# Recognition of a Big-1 domain-containing protein by a helical minibinder

The target was a Big-1 domain-containing protein from Cytophagales: MKKLINIFVIALLGAGFASCEKADPFVARVVSPVLLLVQGSDGILSNGMTTEPTVPSLIAADANVALKVLELDKTGILDYKVGIDSLPVTGVKITFKLRTGTVLKEVSTDTKGVATLSTTWASLGITAPKAGSSVKLTATGIYKDVTFSKYFIISGK

The starting binder had 90 residues in three helices: HEESEELMEELHRLWKRFHEELQNAKSEAQLERIFRKYFQELKKRAEEVRKSSGSEESEEVQIQIFIYMQIFMDYFQEQLEKFKEEEDHQ

Here is the predicted structure of the unmutated complex.
Amino acid sequence: MKKLINIFVIALLGAGFASCEKADPFVARVVSPVLLLVQGSDGILSNGMTTEPTVPSLIAADANVALKVLELDKTGILDYKVGIDSLPVTGVKITFKLRTGTVLKEVSTDTKGVATLSTTWASLGITAPKAGSSVKLTATGIYKDVTFSKYFIISGK
Amino acid sequence: HEESEELMEELHRLWKRFHEELQNAKSEAQLERIFRKYFQELKKRAEEVRKSSGSEESEEVQIQIFIYMQIFMDYFQEQLEKFKEEEDHQ
């Protein structure tokens, strides 16, 4: 009998902040139905496939980060003229949390597949943000019955 | 846009070689070495594109590179699972 291993392993990045743990890019991951990209105040997209992405957020404003959610159409992968289409995933509820589990906000993706968290630094546990202030976050959602998660860090700029 | 089409051809060629080499891998260690080799090439290409095209022409191009990075990772994970399932059944 073939043993079907459940692939409900959340993408695991080093979560122990009190210990010196090395990220292992080859730890088994949940096969995600979506491509997840994180975008901070500099407008640069980050995927964080091998290391947890850190994105900037301005300390003079509320903490702000966007998650872009794309579904991939791989039917043309063998023909470069067809390629791989990306389609925005709209109307999916994204739960933004502190890495500790505290829910910050639930935001649905817009017509471009984007869910944006905007919240005070204080709600993140940082009452006096300064350059380099950082907080670890998690975004989760469900699409086509598959739970996905994205771990990322906001860093004050 | 000739530079964009050239990049798409290069990405597709990298994918075809990666796909073929992973299919022929004989061990988990070989899978990991192949993945690291090609993923590093992809990351290098991404950085070159980012530097040469400026900051904004390139969001679509950047997304294409991230698409290939996801595809490379997904295919690697699929192959890795196959090797682990075979070990579990032995």

The site on the target comprised strand residues such as L35, L37, L70 and L72, flanked by loops bearing F26, L45, M49, I77, L78, Y80 and I84. Binder helix 3 lay across it, with helices 1 and 2 meeting the loops. All structures and outcomes below were computed, and no affinity was measured.

1. The binder was altered by I to S at position 67 and D to E at position 74, both in helix 3. Its predicted grip was thereby tightened, and both changes were kept. S67 retained the isoleucine's contacts with target L72 and I84, and added a hydrogen bond to target S86. The longer E74 preserved the salt bridge to target K74 and also reached target P33. Either change could have supplied the gain.

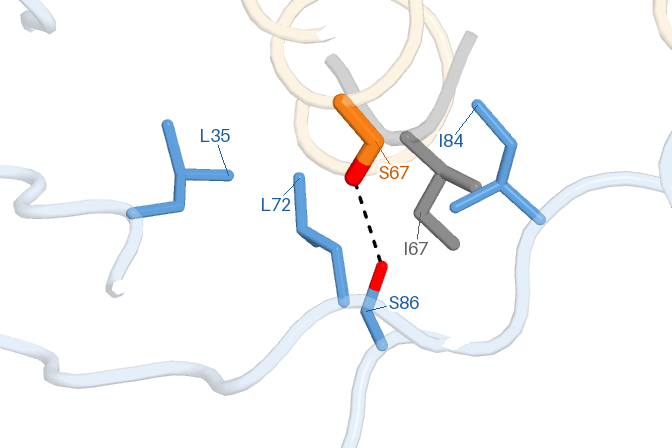
Binder I to S at position 67, near target L35, L72, I84 and S86, with the old side chain gray, the new one orange and target residues blue. Throughout, dashed lines are the polar contacts of just the one model drawn; some don't hold up in repeat predictions, and the text doesn't count them.

2. With H to S at position 12, H to Y at 19 and I to A at 71, predicted binding came out stronger, and this became the running best. S12 still touched target Y80 but gave up a hydrogen bond to the target's I77 backbone. A71 only grazed a patch the isoleucine had rested on, and position 19 had no steady contact before or after. These contacts did not explain the improvement.

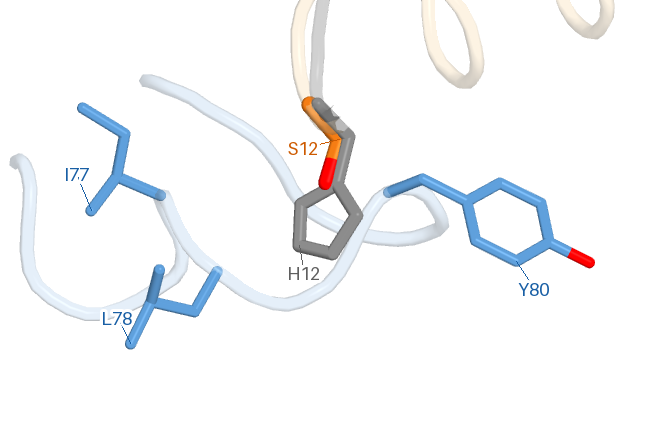
H to S at position 12, near target I77, L78 and Y80, with the old binder overlaid on the new pose.

3. Changing K to R at position 16, F to S at 35 and F to Y at 66 made little difference to predicted binding, and the running best stood. Y66 kept most of the phenylalanine's packing, including target L37 and L45, and hydrogen-bonded to the latter's backbone, suggesting that either ring fitted. S35 still met target F26, while R16 drew back from target L78.

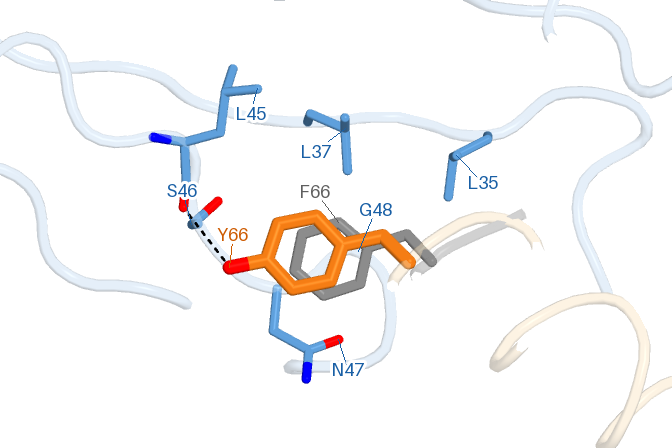
F to Y at position 66, near target L35, L37 and L45 through G48.

4. The binder received R to I at position 36 and L to D at 80. Its modelled grip was loosened, and both were discarded. Neither position steadily touched the target, but the pose moved, and target Y80 exchanged binder E5, E9 and S12 for K16 and Y19. Aspartate favors helices less than leucine does, so the harm may have been indirect.

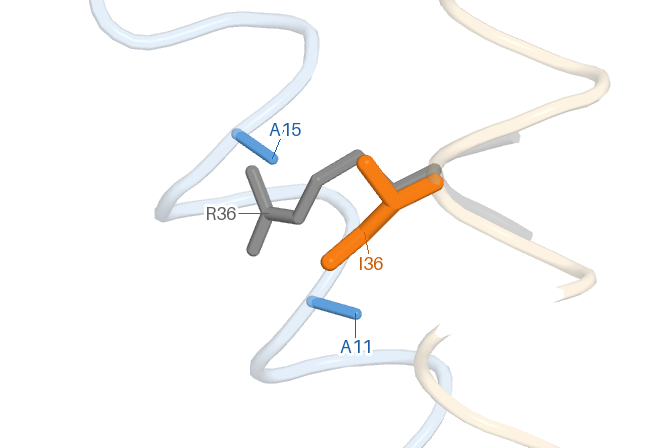
R to I at position 36, with target A11 and A15 and the old binder overlaid on the new pose.

5. With L to M at position 22, S to R at 58 and D to A at 88, computed binding came out stronger, giving a new running best. Only R58 reached the target, brushing D42 and I44, where its positive charge may have complemented the aspartate. In the shifted pose, binder Q62 gained packing and a backbone hydrogen bond at target L45.

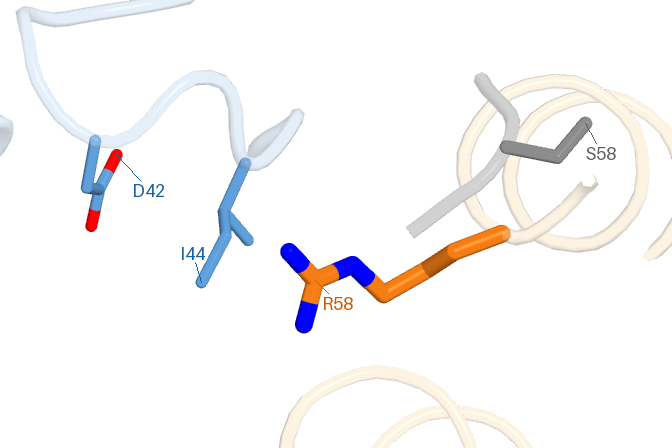
S to R at position 58, near target D42 and I44, with the old binder overlaid on the new pose.

6. Replacing I with V at position 63 and E with D at 85 left predicted binding about the same, and neither was adopted. The shorter V63 kept target L70 but lost L45 and K68. Position 85 made no steady contact. New backbone hydrogen bonds, from binder Q70 to target S32 and binder Q77 to target R29, may have compensated.

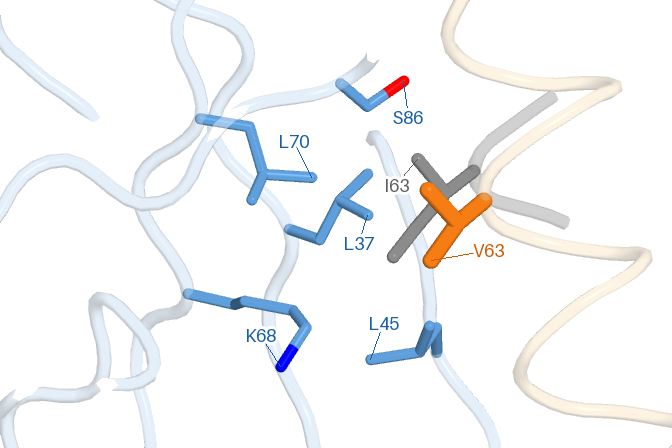
I to V at position 63, near target L37, L45, K68, L70 and S86.

7. The binder was altered by E to Q at position 59 and L to F at 80. Its expected hold weakened, and the pair was dropped. E59 had formed a salt bridge with target K68 and a hydrogen bond with target Q39, whereas neutral Q59 only rested against target L45. Losing the charge was a plausible cause, although F80, with no steady contact, could have acted indirectly.

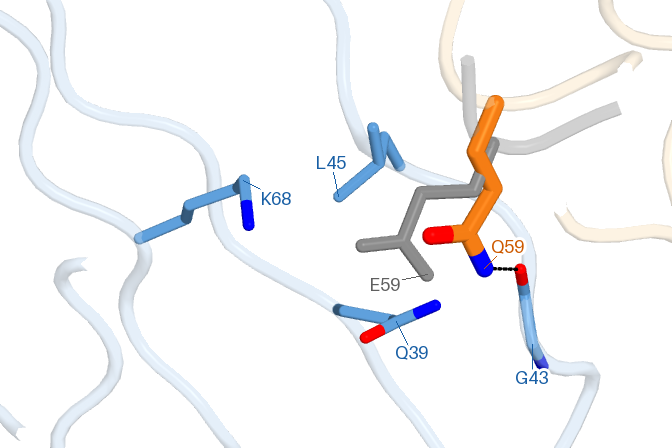
E to Q at position 59, near target Q39, G43, L45 and K68.

8. With R to M at position 36, K to E at 43 and Y to F at 68, predicted binding was about equal to that of the running best, which stayed. M36 reached target F26, and E43 replaced packing against target T50 with a hydrogen bond. F68 kept the tyrosine's contacts with target I77 and I84 and added G83, suggesting that the hydroxyl was dispensable in this design.

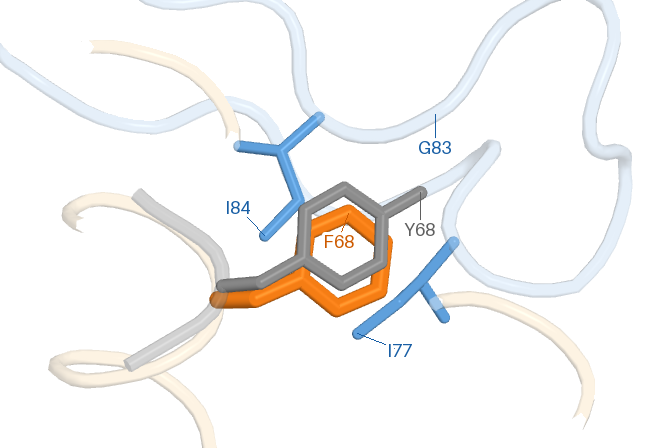
Y to F at position 68, near target I77, G83 and I84.

9. Changing R to W at position 36, R to H at 50 and A to S at 71 gave worse predicted binding, and the set was rejected. W36 found no steady partner, and H50 still met target I44. S71 placed a hydroxyl near the largely nonpolar target L72, I77 and I84 without gaining a hydrogen bond. Binder Q62 also lost its hold on target L45, so the cause was uncertain.

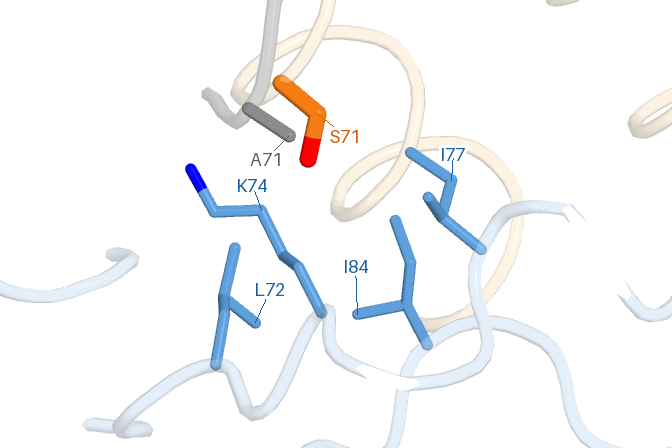
A to S at position 71, near target L72, K74, I77 and I84.

10. The binder took R to N at position 50, F to N at 66 and E to A at 81. Its modelled grip slackened, and none was retained. F66 had covered target L35, L37 and L45 through N47, but the small, polar N66 kept only L37 and hydrogen-bonded to the target's G48 backbone. N50 scarcely reached target I44, and A81 lost the salt bridge to target R29. Each loss could have contributed.

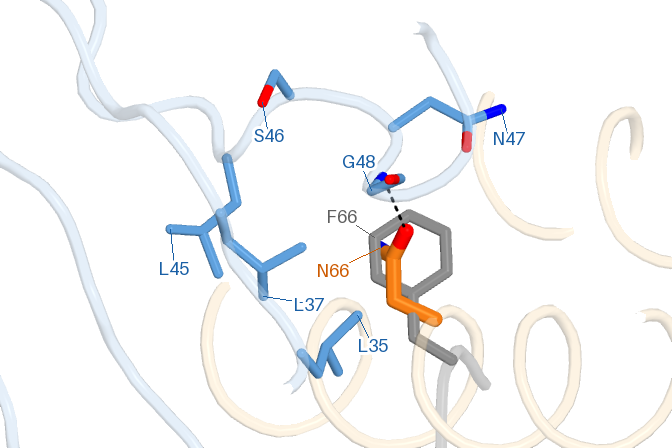
F to N at position 66, near target L35, L37 and L45 through G48.

11. With S to D at position 12, E to P at 32 and R to E at 58, predicted binding came out far weaker, and the running best stood. D12 still touched target Y80, but E58 lost the arginine's light contact with target D42 and I44. P32 newly met target D24, yet may have distorted helix 2. Both new carboxylates may also have been repelled by the target's D79 and D42.

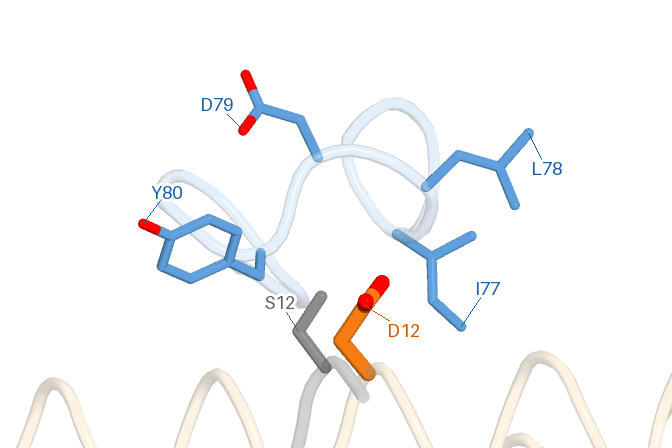
S to D at position 12, near target I77, L78, D79 and Y80.

12. Changing K to I at position 16 and E to Q at 78 improved predicted binding, and both were carried forward. I16, like the lysine, lay against target L78. Binder E78 had touched only target A28, whereas Q78 hydrogen-bonded to the backbone of target P25 and V27 and packed against F26, V27 and V30. An amide can donate hydrogen bonds that a carboxylate cannot, which may explain the fit. Binder S12 and R13 also gained contacts with target Y80.

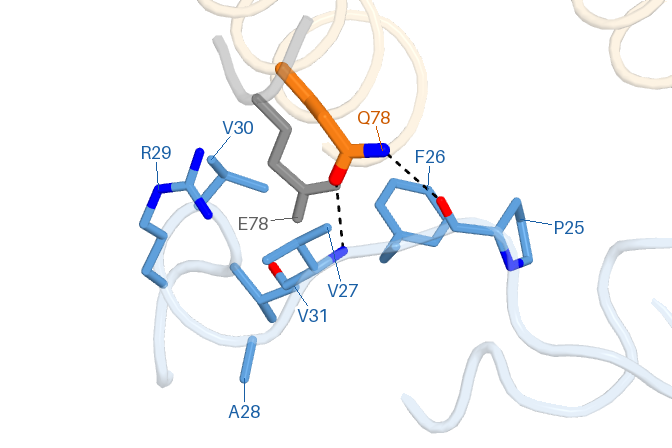
E to Q at position 78, beside target residues P25 through V31.

13. The binder was altered by F to G at position 39, F to S at 66 and Y to I at 75. Its predicted grip was greatly loosened, and all were discarded. G39 lost target M49, and I75 lost target P25 and F26. S66 kept only target L35 and, like N66, bonded to the G48 backbone. Removing three aromatic rings probably sacrificed too much nonpolar contact.

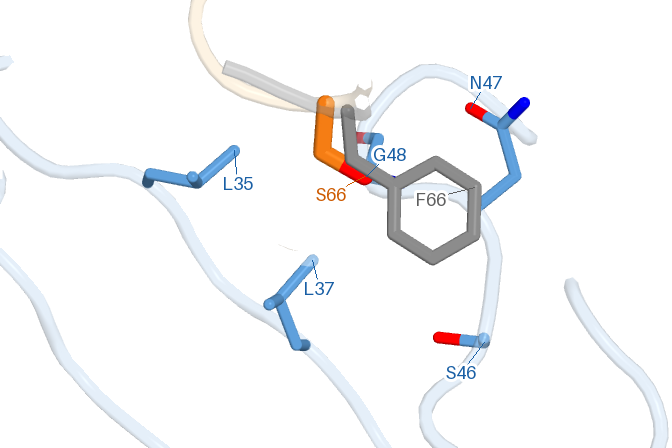
F to S at position 66, near target L35, L37, S46, N47 and G48, with the old binder overlaid on the new pose.

14. With E to M at position 74 and Q to K at 78, computed binding came out far weaker, and neither was kept. M74 touched only target P33, forfeiting the salt bridge to target K74 and the hydrogen bonds to S32. K78 retained only the bond to target P25. Binder E81 and E85 also lost their salt bridges to target R29, suggesting that a whole polar network had come apart.

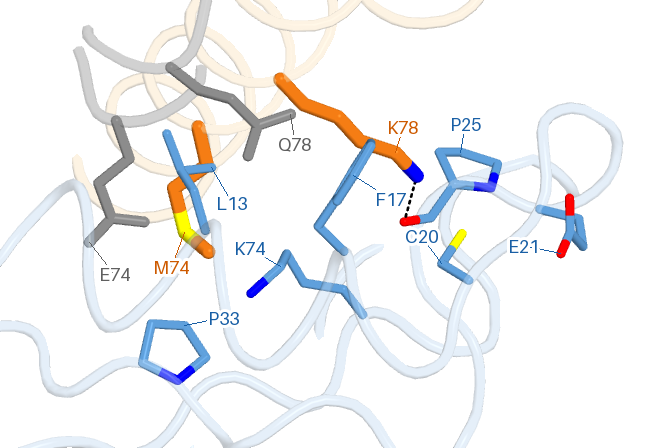
E to M at position 74 and Q to K at 78, with target residues including P25, P33 and K74.

15. Changing E to I at position 9, F to V at 39 and Q to Y at 70 worsened predicted binding, leaving the running best in place. I9 still met target Y80, but V39, like G39, failed to reach target M49. Y70 also lost M49, and its backbone partner switched from target V34 to S32. Uncovering the methionine may have been costly, though helix 1 lost contacts too.

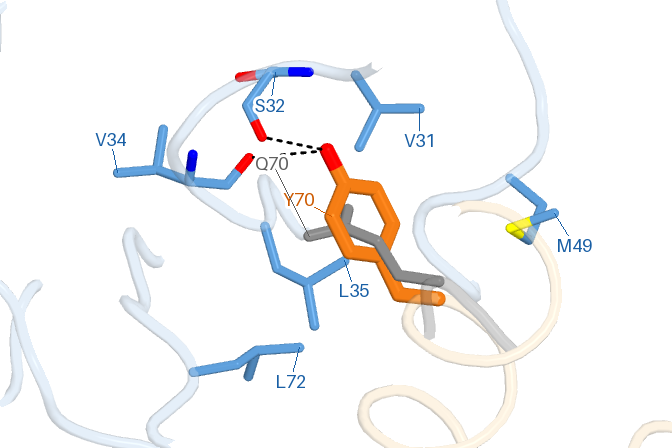
Q to Y at position 70, near target V31, S32, V34, L35, M49 and L72.

The best design overall came from step 12, included the changes from steps 1, 2 and 5, and was predicted to bind far better than the start, with a confidently modelled interface: HEESEELMEELSRLWIRFYEEMQNAKSEAQLERIFRKYFQELKKRAEEVRKSSGSEEREEVQIQIFSYMQAFMEYFQQQLEKFKEEEAHQ

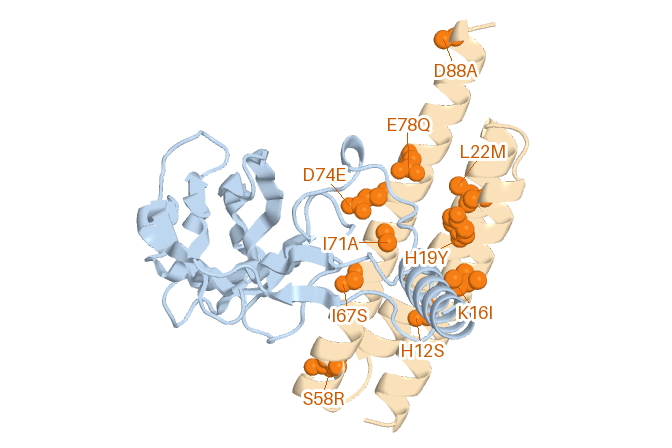
The final complex, with the target pale blue, the binder pale orange and side chains differing from the start as orange spheres.

Because changes always came in groups, the preferences at single positions remained inferences. The predictions favored a binder whose third helix combined nonpolar cover with well-placed polar groups: an aromatic ring at 66 over target L35 and L37, a small hydroxyl at 67 for target S86, and glutamine at 70 and 78 for the target's backbone. They favored glutamates at 59, 74 and 81, facing target K68, K74 and R29 respectively. Around this core, the preferred designs had F39 against target M49, Y75 against target P25 and F26, arginines at 50 and 58 beside target I44, and S12 at target Y80. The predictions disfavored sets of changes that shrank the aromatic side chains, removed the salt bridges, placed acids at 12 and 58, or put proline in helix 2.